# Fitting a minibinder to a polar helical surface

A surface rich in threonine, serine, glutamine and arginine poses a chemical problem. These side chains are comfortable in water, so a binder must compensate for the hydrogen bonds it displaces while finding enough nonpolar surface to cover. A 64-residue minibinder faced such a site on the RNA polymerase alpha subunit from Larkinella.

The target sequence, possibly a single domain of the protein: MQEELNLDQLRQKILRVSGTELIKLQSFLECEIQRRKQILGEIPAITLDQIPLRVQTRTTFYSVVRRRKICDLAEVGQLTLSETLALLKPADLQSLKSLNQRSYNELITELGKLNIPHDYISLWDQKMIHPKSITGAHSISSSDSVNN

The starting binder: MKKLSPEEFRKRMASFLERYGEAEDNGLPDPPLPSYDDDLPEEKQKAMAAIEFDMLSAFFKRRQ

Folding the sequences together gives this model.
């Protein structure tokens, strides 16, 4: 587990940082938190099934997602992209890459079309993200009324 | 290109997972995930997907 934060080690390092550097660190953390909230809030309200992926890419990706949320294959597909990105860790993307480089490349390409950088999969647990701010549940056809 | 049956795919997945786990444990290059053709009938692709999903899920659970 290379991405587990050790709070005791971090505390010891912070105690040795100058006051000037501590102010820079605070500013960086505030910016990073806001950036992650903004990315999650701007993600289209689509489900994983709506991402155009080959069958095997989808299956392999869903298997990785299932490690974070126990559910069957159909239930994974109903997760929103926003929910999924909030669940995933960088290690999950490395697992996908390790299993199938081609599937990983395809997923990264499709996320890129949605303006989602693969480097910023949230390390942010669900408790820190207010569900109200990421819920875009309306599918309202505005001026595309279909007459048939 | 070959007639890949769900039974044969399951065998290939089992072999892959054994080698994948060994490669992870020993720092070896990862073996390729068994693939199936995108042009197979949808019903066959669904069968392969179910096998893959079940076997990967069990593998991850076992290695926690």
């Amino acid at each position: 587990m290379q991405e587990e934060l050790n709070l005791d080690q971090l505390r010891q390092k912070i105690l040795r940082v100058s006051g000037t550097e501590l102010i820079k660190l605070q500013s960086f953390l505030e910016c990073e938190i806001q950036r992650r909230k903004q990315i999650l809030g701007e993600i289209p309200a689509i489900t994983l099934d709506q991402i155009p992926l080959r069958v095997q890419t989808r299956t392999t990706f869903y298997s990785v997602v299932r490690r974070r949320k126990i559910c069957d294959l159909a239930e994974v597909g109903q997760l929103t992209l926003s929910e999924t990105l909030a669940l995933l860790k960088p290690a999950d993307l490395q697992s996908l890459k390790s299993l199938n480089q081609r599937s990983y490349n395809e997923l990264i390409t499709e996320l890129g079309k949605l303006n989602i950088p693969h480097d910023y999969i949230s390390l942010w647990d669900q408790k820190m993200i207010h569900p109200k701010s990421i819920t875009g549940a309306h599918s309202i056809s505005s001026s595309d009324s279909v007459n048939n | 290109m070959k007639k890949l049956s769900p039974e044969e795919f399951r065998k290939r997945m089992a072999s892959f997972l054994e080698r994948y786990g060994e490669a992870e444990d020993n720092g070896l290059p990862d073996p390729p995930l068994p693939s199936y053709d995108d042009d197979l009938p949808e019903e066959k692709q669904k069968a392969m997907a179910a096998i893959e999903f079940d076997m990967l899920s069990a593998f991850f659970k076992r290695r926690q």

The binder met the site with two helices and the loop between them, and each round applied its edits to the running best. All structures and changes in binding described here were computed predictions, and none was checked by experiment.

## 1. E52Y and S57W

The first round placed aromatic rings at two positions in the binder's second helix. E52 had hydrogen-bonded to the target's Q56 and T60 while resting against T59, and S57 had touched the target's R66.

The variant ranked far worse and could not be placed reliably on the target. Lost hydrogen bonds or added bulk could each have been responsible.

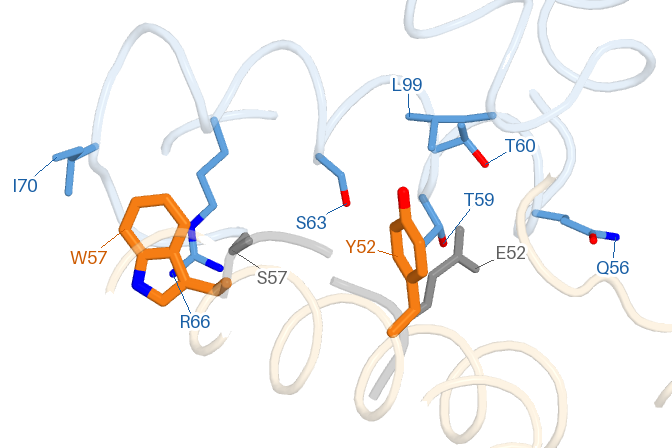
E52Y and S57W near target Q56, T59, T60 and R66, with old side chains in gray, new ones in orange and target residues in blue. In every panel, a dashed line is a polar contact in that particular model; only those that persist from model to model count as bonds in the text.

## 2. F16H and S57Q

F16, in the binder's first helix, had leaned on the target's L99 and now became histidine. Binder S57, beside the target's R66, became glutamine.

Weaker binding was predicted. Q57 hydrogen-bonded to the target's R66 and the backbone of S63, but H16 found no lasting partner, and binder F53 lost touch with the target's Y62 and D72. The new polar bonds apparently did not repay the lost packing.

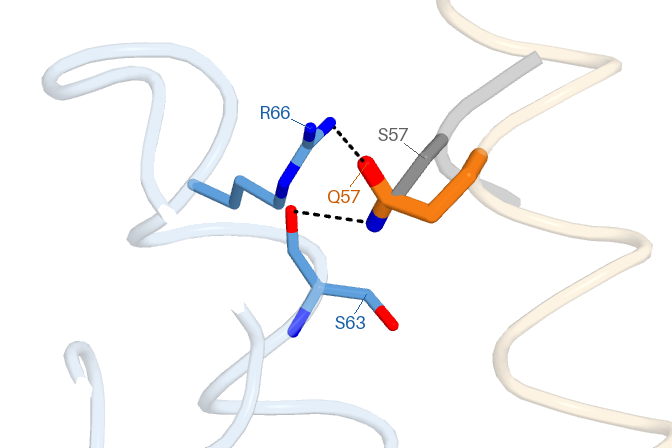
S57Q beside target S63 and R66.

## 3. L33Y

In the binder's loop, L33 had lain against the target's Q56 and N100. The edit exchanged it for tyrosine.

This ranked worse than the running best, and no dependable bound structure emerged. A rigid ring with a hydroxyl tip may have fitted poorly where an aliphatic chain had been.

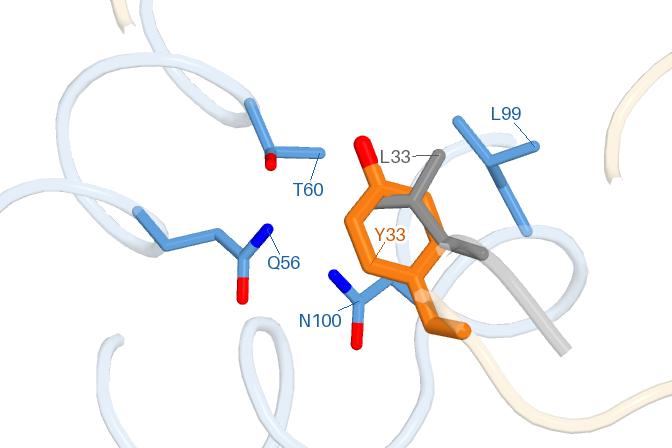
L33Y among target Q56, T60, L99 and N100.

## 4. E52K

This edit reversed the charge of binder E52, the hydrogen-bond partner of the target's Q56 and T60.

It was predicted to be very harmful, and the binder's position became uncertain. A carboxylate accepts hydrogen bonds from amides and hydroxyls, whereas lysine's ammonium group can only donate them, so the original pairing probably could not survive.

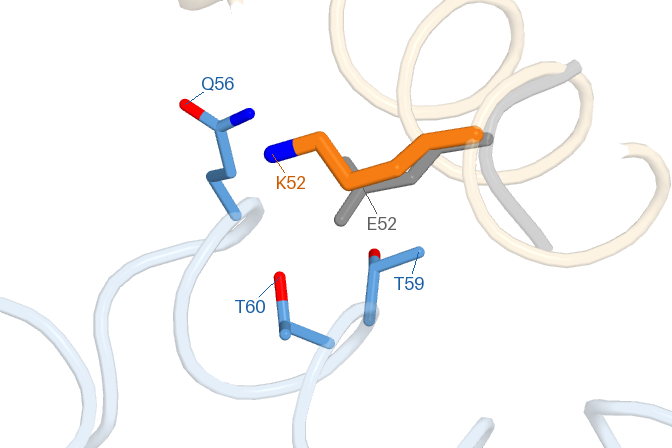
E52K laid onto the earlier design's pose, with target Q56, T59 and T60.

## 5. F53T

From the binder's second helix, F53 had spread across the target's Y62, S63, R66, D72 and L73. Here it became threonine.

The variant was predicted to bind more weakly. Its contacts could not be established, but threonine was likely too small to cover that patch, and its branched shape also tends to suit helices poorly.

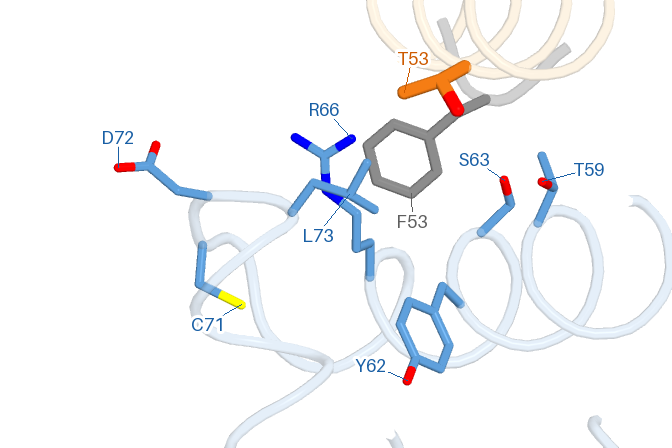
F53T with the target patch around Y62, S63, R66, D72 and L73.

## 6. F53K

Lysine next replaced the same binder ring, which had reached the target's acidic D72 as well as Y62 and L73.

The design ranked far worse, with no trustworthy placement. Although lysine could in principle pair with aspartate, this result and the threonine result suggested that the patch favored a broad nonpolar face.

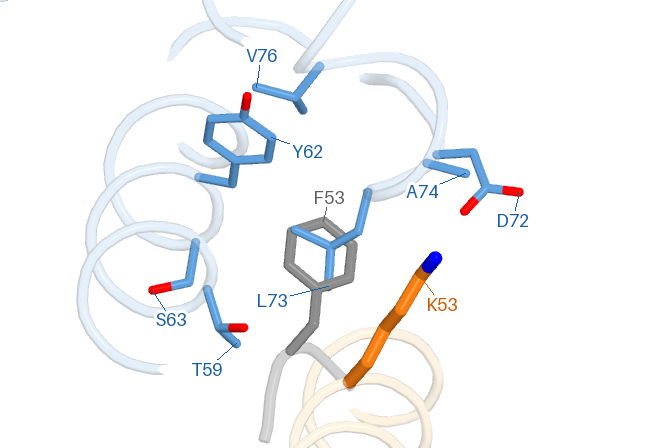
F53K near target Y62, S63, D72 and L73.

## 7. F60K

Farther along the binder's second helix, F60 had covered the target's S63, V64, R67 and L99. It too was changed to lysine.

The edit was predicted to be helpful, and this design became the running best. K60 itself sat near the target's like-charged R67, which did not explain the gain. Elsewhere, R67 formed a hydrogen bond with binder Y20 and a salt bridge with binder D30, which also moved its hydrogen bond from the target's S98 to S95. These pairings may have outweighed the repulsion and some lost packing at binder F53.

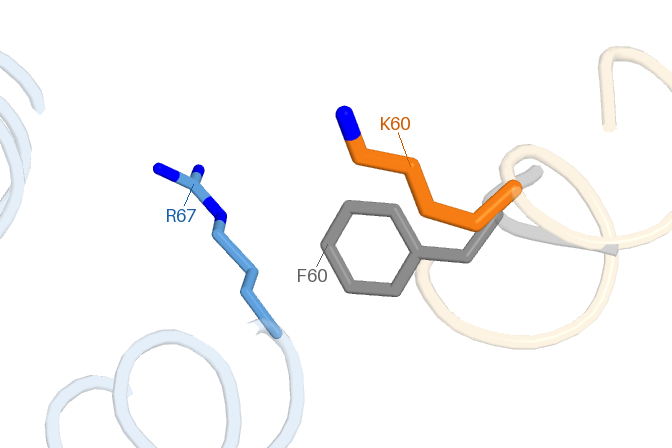
F60K beside target R67, with the old binder laid onto the new pose.

## 8. L33M and S57N

With K60 carried forward, binder L33 became methionine and S57 became asparagine. L33 had touched the target's L99 and shared a backbone hydrogen bond with it, while S57 had hydrogen-bonded to the target's R66.

Much weaker binding was predicted. There was no reliable complex to inspect, and this round alone could not assign the loss to either edit.

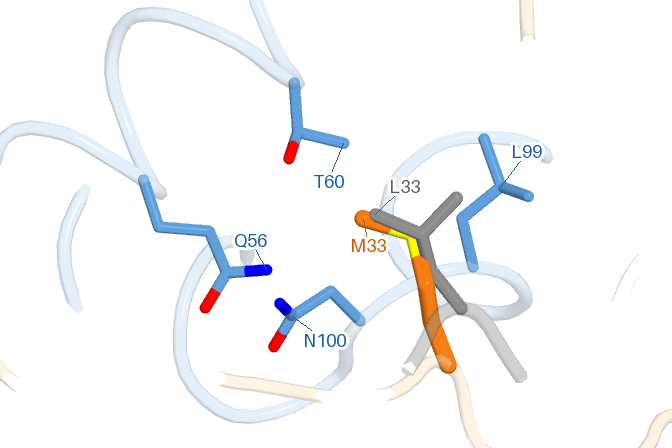
L33M with target Q56, T60, L99 and N100.

## 9. Y36H and E52A

Both edits concerned partners of the target's Q56. Binder Y36, in the loop, had met it through packing and a backbone hydrogen bond, while binder E52 had bonded to it and to the target's T60.

Together they ranked far worse, leaving the bound arrangement unresolved. Removing the carboxylate was a plausible cause, given E52K, though histidine may have added to the damage.

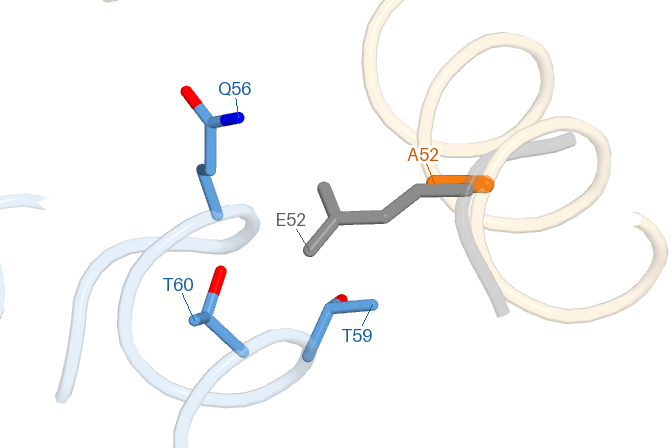
E52A laid onto the earlier design's pose, near target Q56, T59 and T60.

## 10. E52L

Besides bonding to the target's Q56 and T60, binder E52 had rested on the target's T59. Leucine put a nonpolar side chain of similar size there.

This was predicted to bind far more weakly, and no clear binding mode emerged. Since leucine brought neither positive charge nor much bulk, the loss pointed to glutamate's polar tip as the important feature.

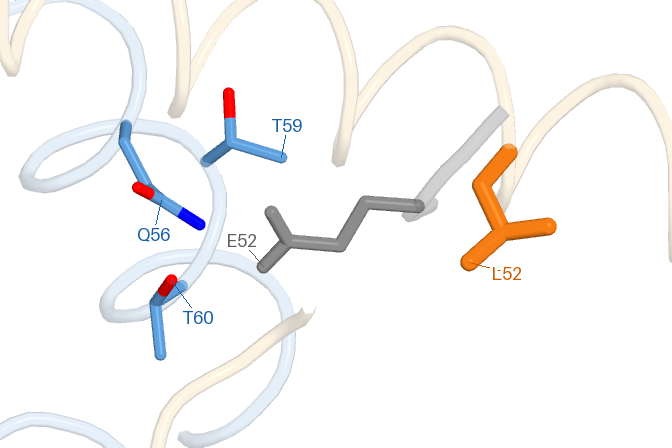
E52L superposed on the earlier design's pose, with target Q56, T59 and T60.

## 11. L33M and K60F

Binder L33, against the target's L99, again became methionine. Binder K60, close to the target's R67, returned to phenylalanine.

The pair ranked far better and became the running best. M33 nestled against the target's L99 and N100, and F60 covered the target's S63, R67 and L99. Binder Y20 and D30 gave up their round 7 pairings and returned to the target's S98.

This design differed from the start only by L33M, yet outranked one that had already beaten the start, so methionine earned credit in this setting. Its flexible, unbranched chain may have followed the surface more closely. The loss in round 8 therefore probably involved S57N or the combination with K60.

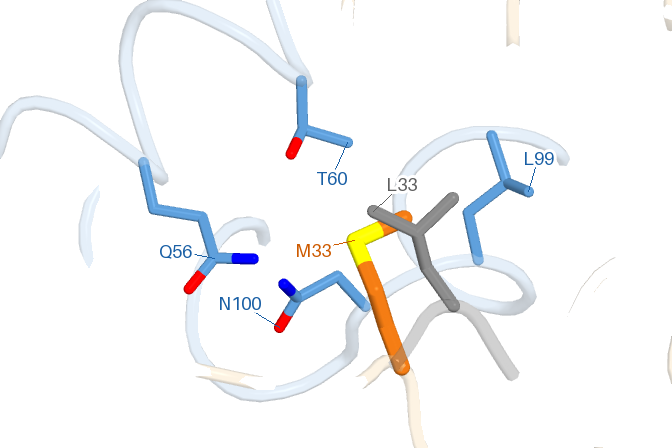
L33M amid target Q56, T60, L99 and N100.

## 12. E52R, L56S and Q64Y

Three binder residues changed at once. E52 had bonded to the target's Q56 and T60, L56 had lain over the target's T60 and S63, and the terminal Q64 had made no consistent contact.

The combination was predicted to be very harmful, and its geometry could not be trusted. Losing glutamate fitted the earlier pattern, but its effect could not be separated from those of the other edits.

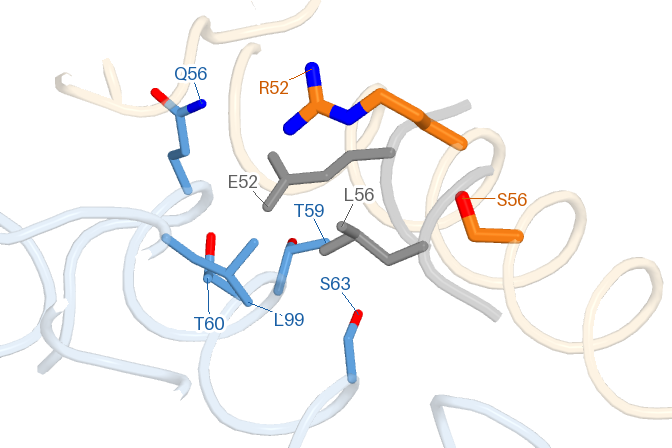
E52R and L56S laid onto the earlier design's pose, near target Q56, T59, T60 and S63.

## 13. S57E

Binder S57 had been hydrogen-bonded to the target's R66. Glutamate brought a negative charge to that position.

The edit was predicted to be harmless but no real improvement, so it was not kept. E57 lay against R66 and formed a salt bridge, while the hydrogen bond to the target's S98 passed from binder Y20 to D30. The ion pair may only have repaid the cost of shedding water and restraining a longer side chain.

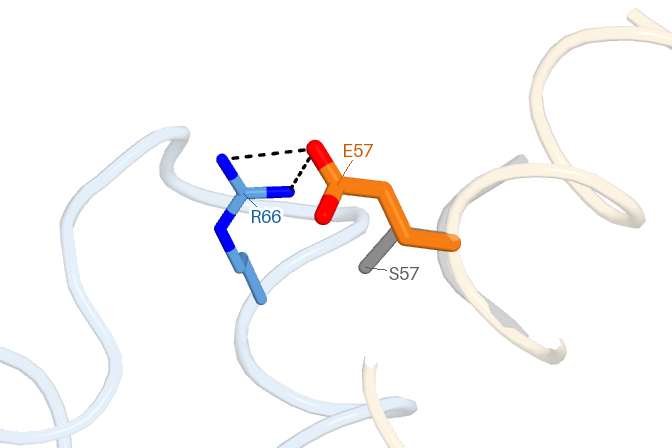
S57E next to target R66.

## 14. S35I, M48L and A50R

These edits fell at the margins of the interface. S35, in the binder's loop, had only grazed the target's Q56, and M48 and A50, in its second helix, had no regular target partners.

Tighter binding was predicted, and all three entered the running best. R50 formed a salt bridge with the target's D72, I35 brushed the target's Q56 and N100, and L48 still made no sustained contact. Binder S57 now touched the target's R66 without a hydrogen bond. The salt bridge was the most visible explanation, but no variant isolated it.

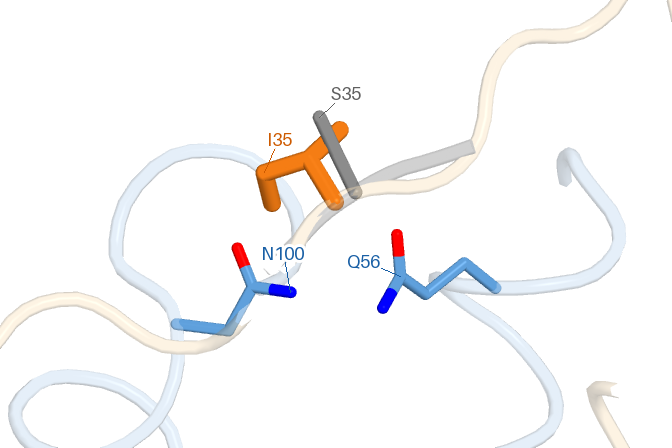
S35I near target Q56 and N100.

## 15. A49L

The methyl group of A49, in the binder's second helix, had sat against the target's T59. Leucine enlarged this nonpolar side chain.

The result ranked far worse, with no convincing fit to the target. The helices probably approached too closely here to leave room for leucine.

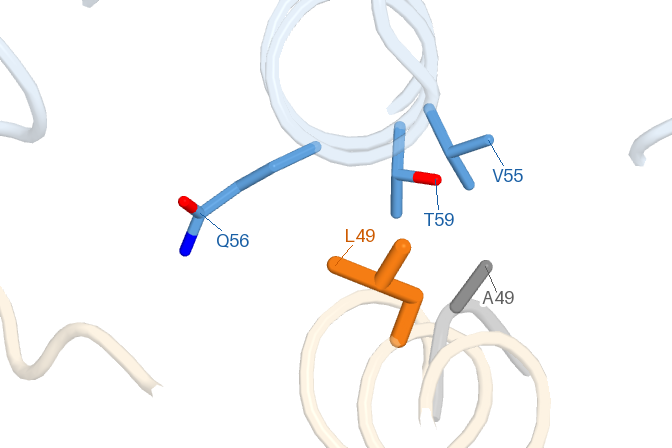
A49L facing target V55, Q56 and T59.

## 16. D30P

D30, in the binder's loop, had rested against the target's S98. Proline removed its charge and restricted the backbone.

The ranking hardly moved, and aspartate stayed. P30 kept the contact with S98, although binder Y20 lost its hydrogen bond to that serine. In this arrangement, position 30 seemed not to need a charge.

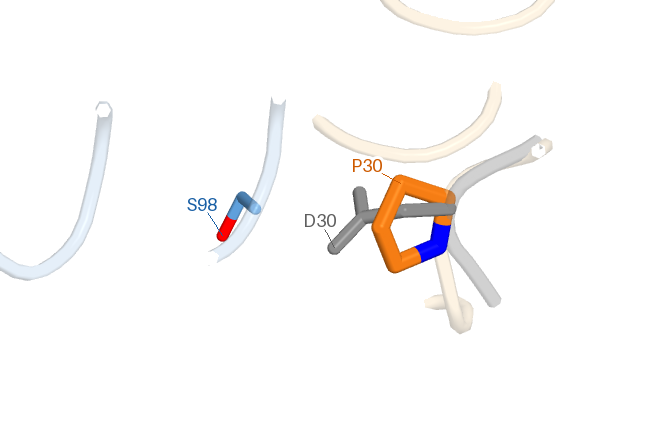
D30P beside target S98.

## 17. A49H and F53H

Histidine replaced both binder A49, which had touched the target's T59, and binder F53, which had spanned the target patch around Y62 and L73.

The variant was predicted to bind much more weakly, and the binder shifted. H49 met the target's V55 instead, and H53 retained only the target's L73. Binder Y20 and D30 left the target's S98, while binder Y20 and E24 engaged the target's R67. Crowding at 49 and a smaller, more polar ring at 53 may both have contributed.

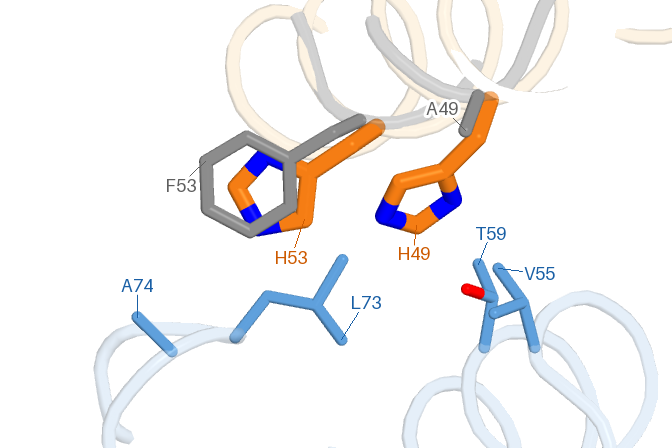
A49H and F53H near target V55, T59, L73 and A74, with the old binder laid onto the new pose.

## 18. D38Y

Binder D38, a loop residue lying against the target's R54, became tyrosine.

Predicted binding was about the same, and the edit was not carried forward. Y38 had no stable target partner, binder Y36 lost the target's V55, and binder D37 gained contact with the target's Q56. The R54 contact apparently contributed little, or the loop compensated for its loss.

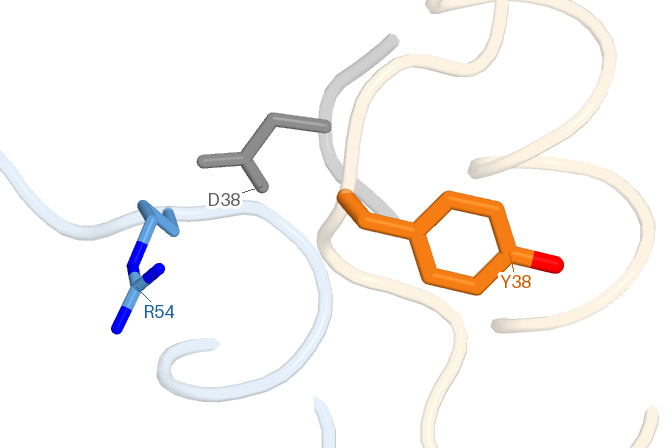
D38Y near target R54.

## The best design and what the target favored

The best design came from round 14. It carried L33M, S35I, M48L and A50R, ranked far better than the start, and had a confidently modelled interface.

Its sequence: MKKLSPEEFRKRMASFLERYGEAEDNGLPDPPMPIYDDDLPEEKQKALARIEFDMLSAFFKRRQ

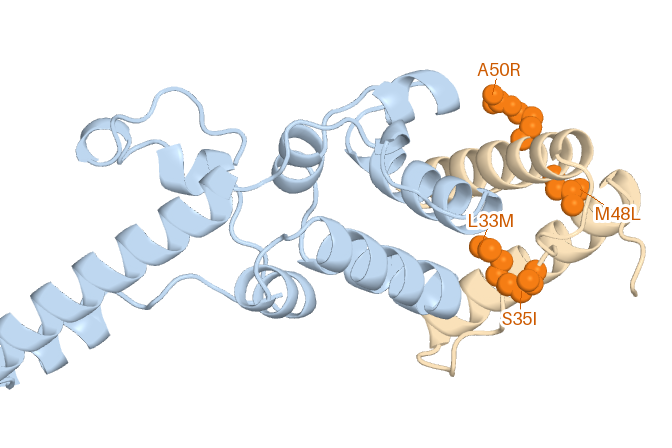
The final complex, with the target in pale blue, the binder in pale orange and side chains that differ from the start as orange spheres.

The predictions favored a binder whose second helix presented glutamate at 52 to the target's Q56 and T60, phenylalanine at 53 to the target patch around Y62 and L73, and a small alanine at 49 to the target's T59. Around the target's L99, they favored a flexible methionine at binder position 33, alongside binder F16, Y20 and F60, although lysine had outranked phenylalanine at 60 while 33 was leucine. Arginine at 50, facing the target's D72, was favored in company with binder I35 and L48. Binder P34, Y36 and L56 added contacts that were never tested alone.

Binder positions 30, 38 and 57 tolerated proline, tyrosine and glutamate, respectively, without predicted gain. The changes to avoid, according to the predictions, were replacing the carboxylate at 52, putting a small, polar or charged residue at 53, adding bulk at 49 and placing tyrosine at 33.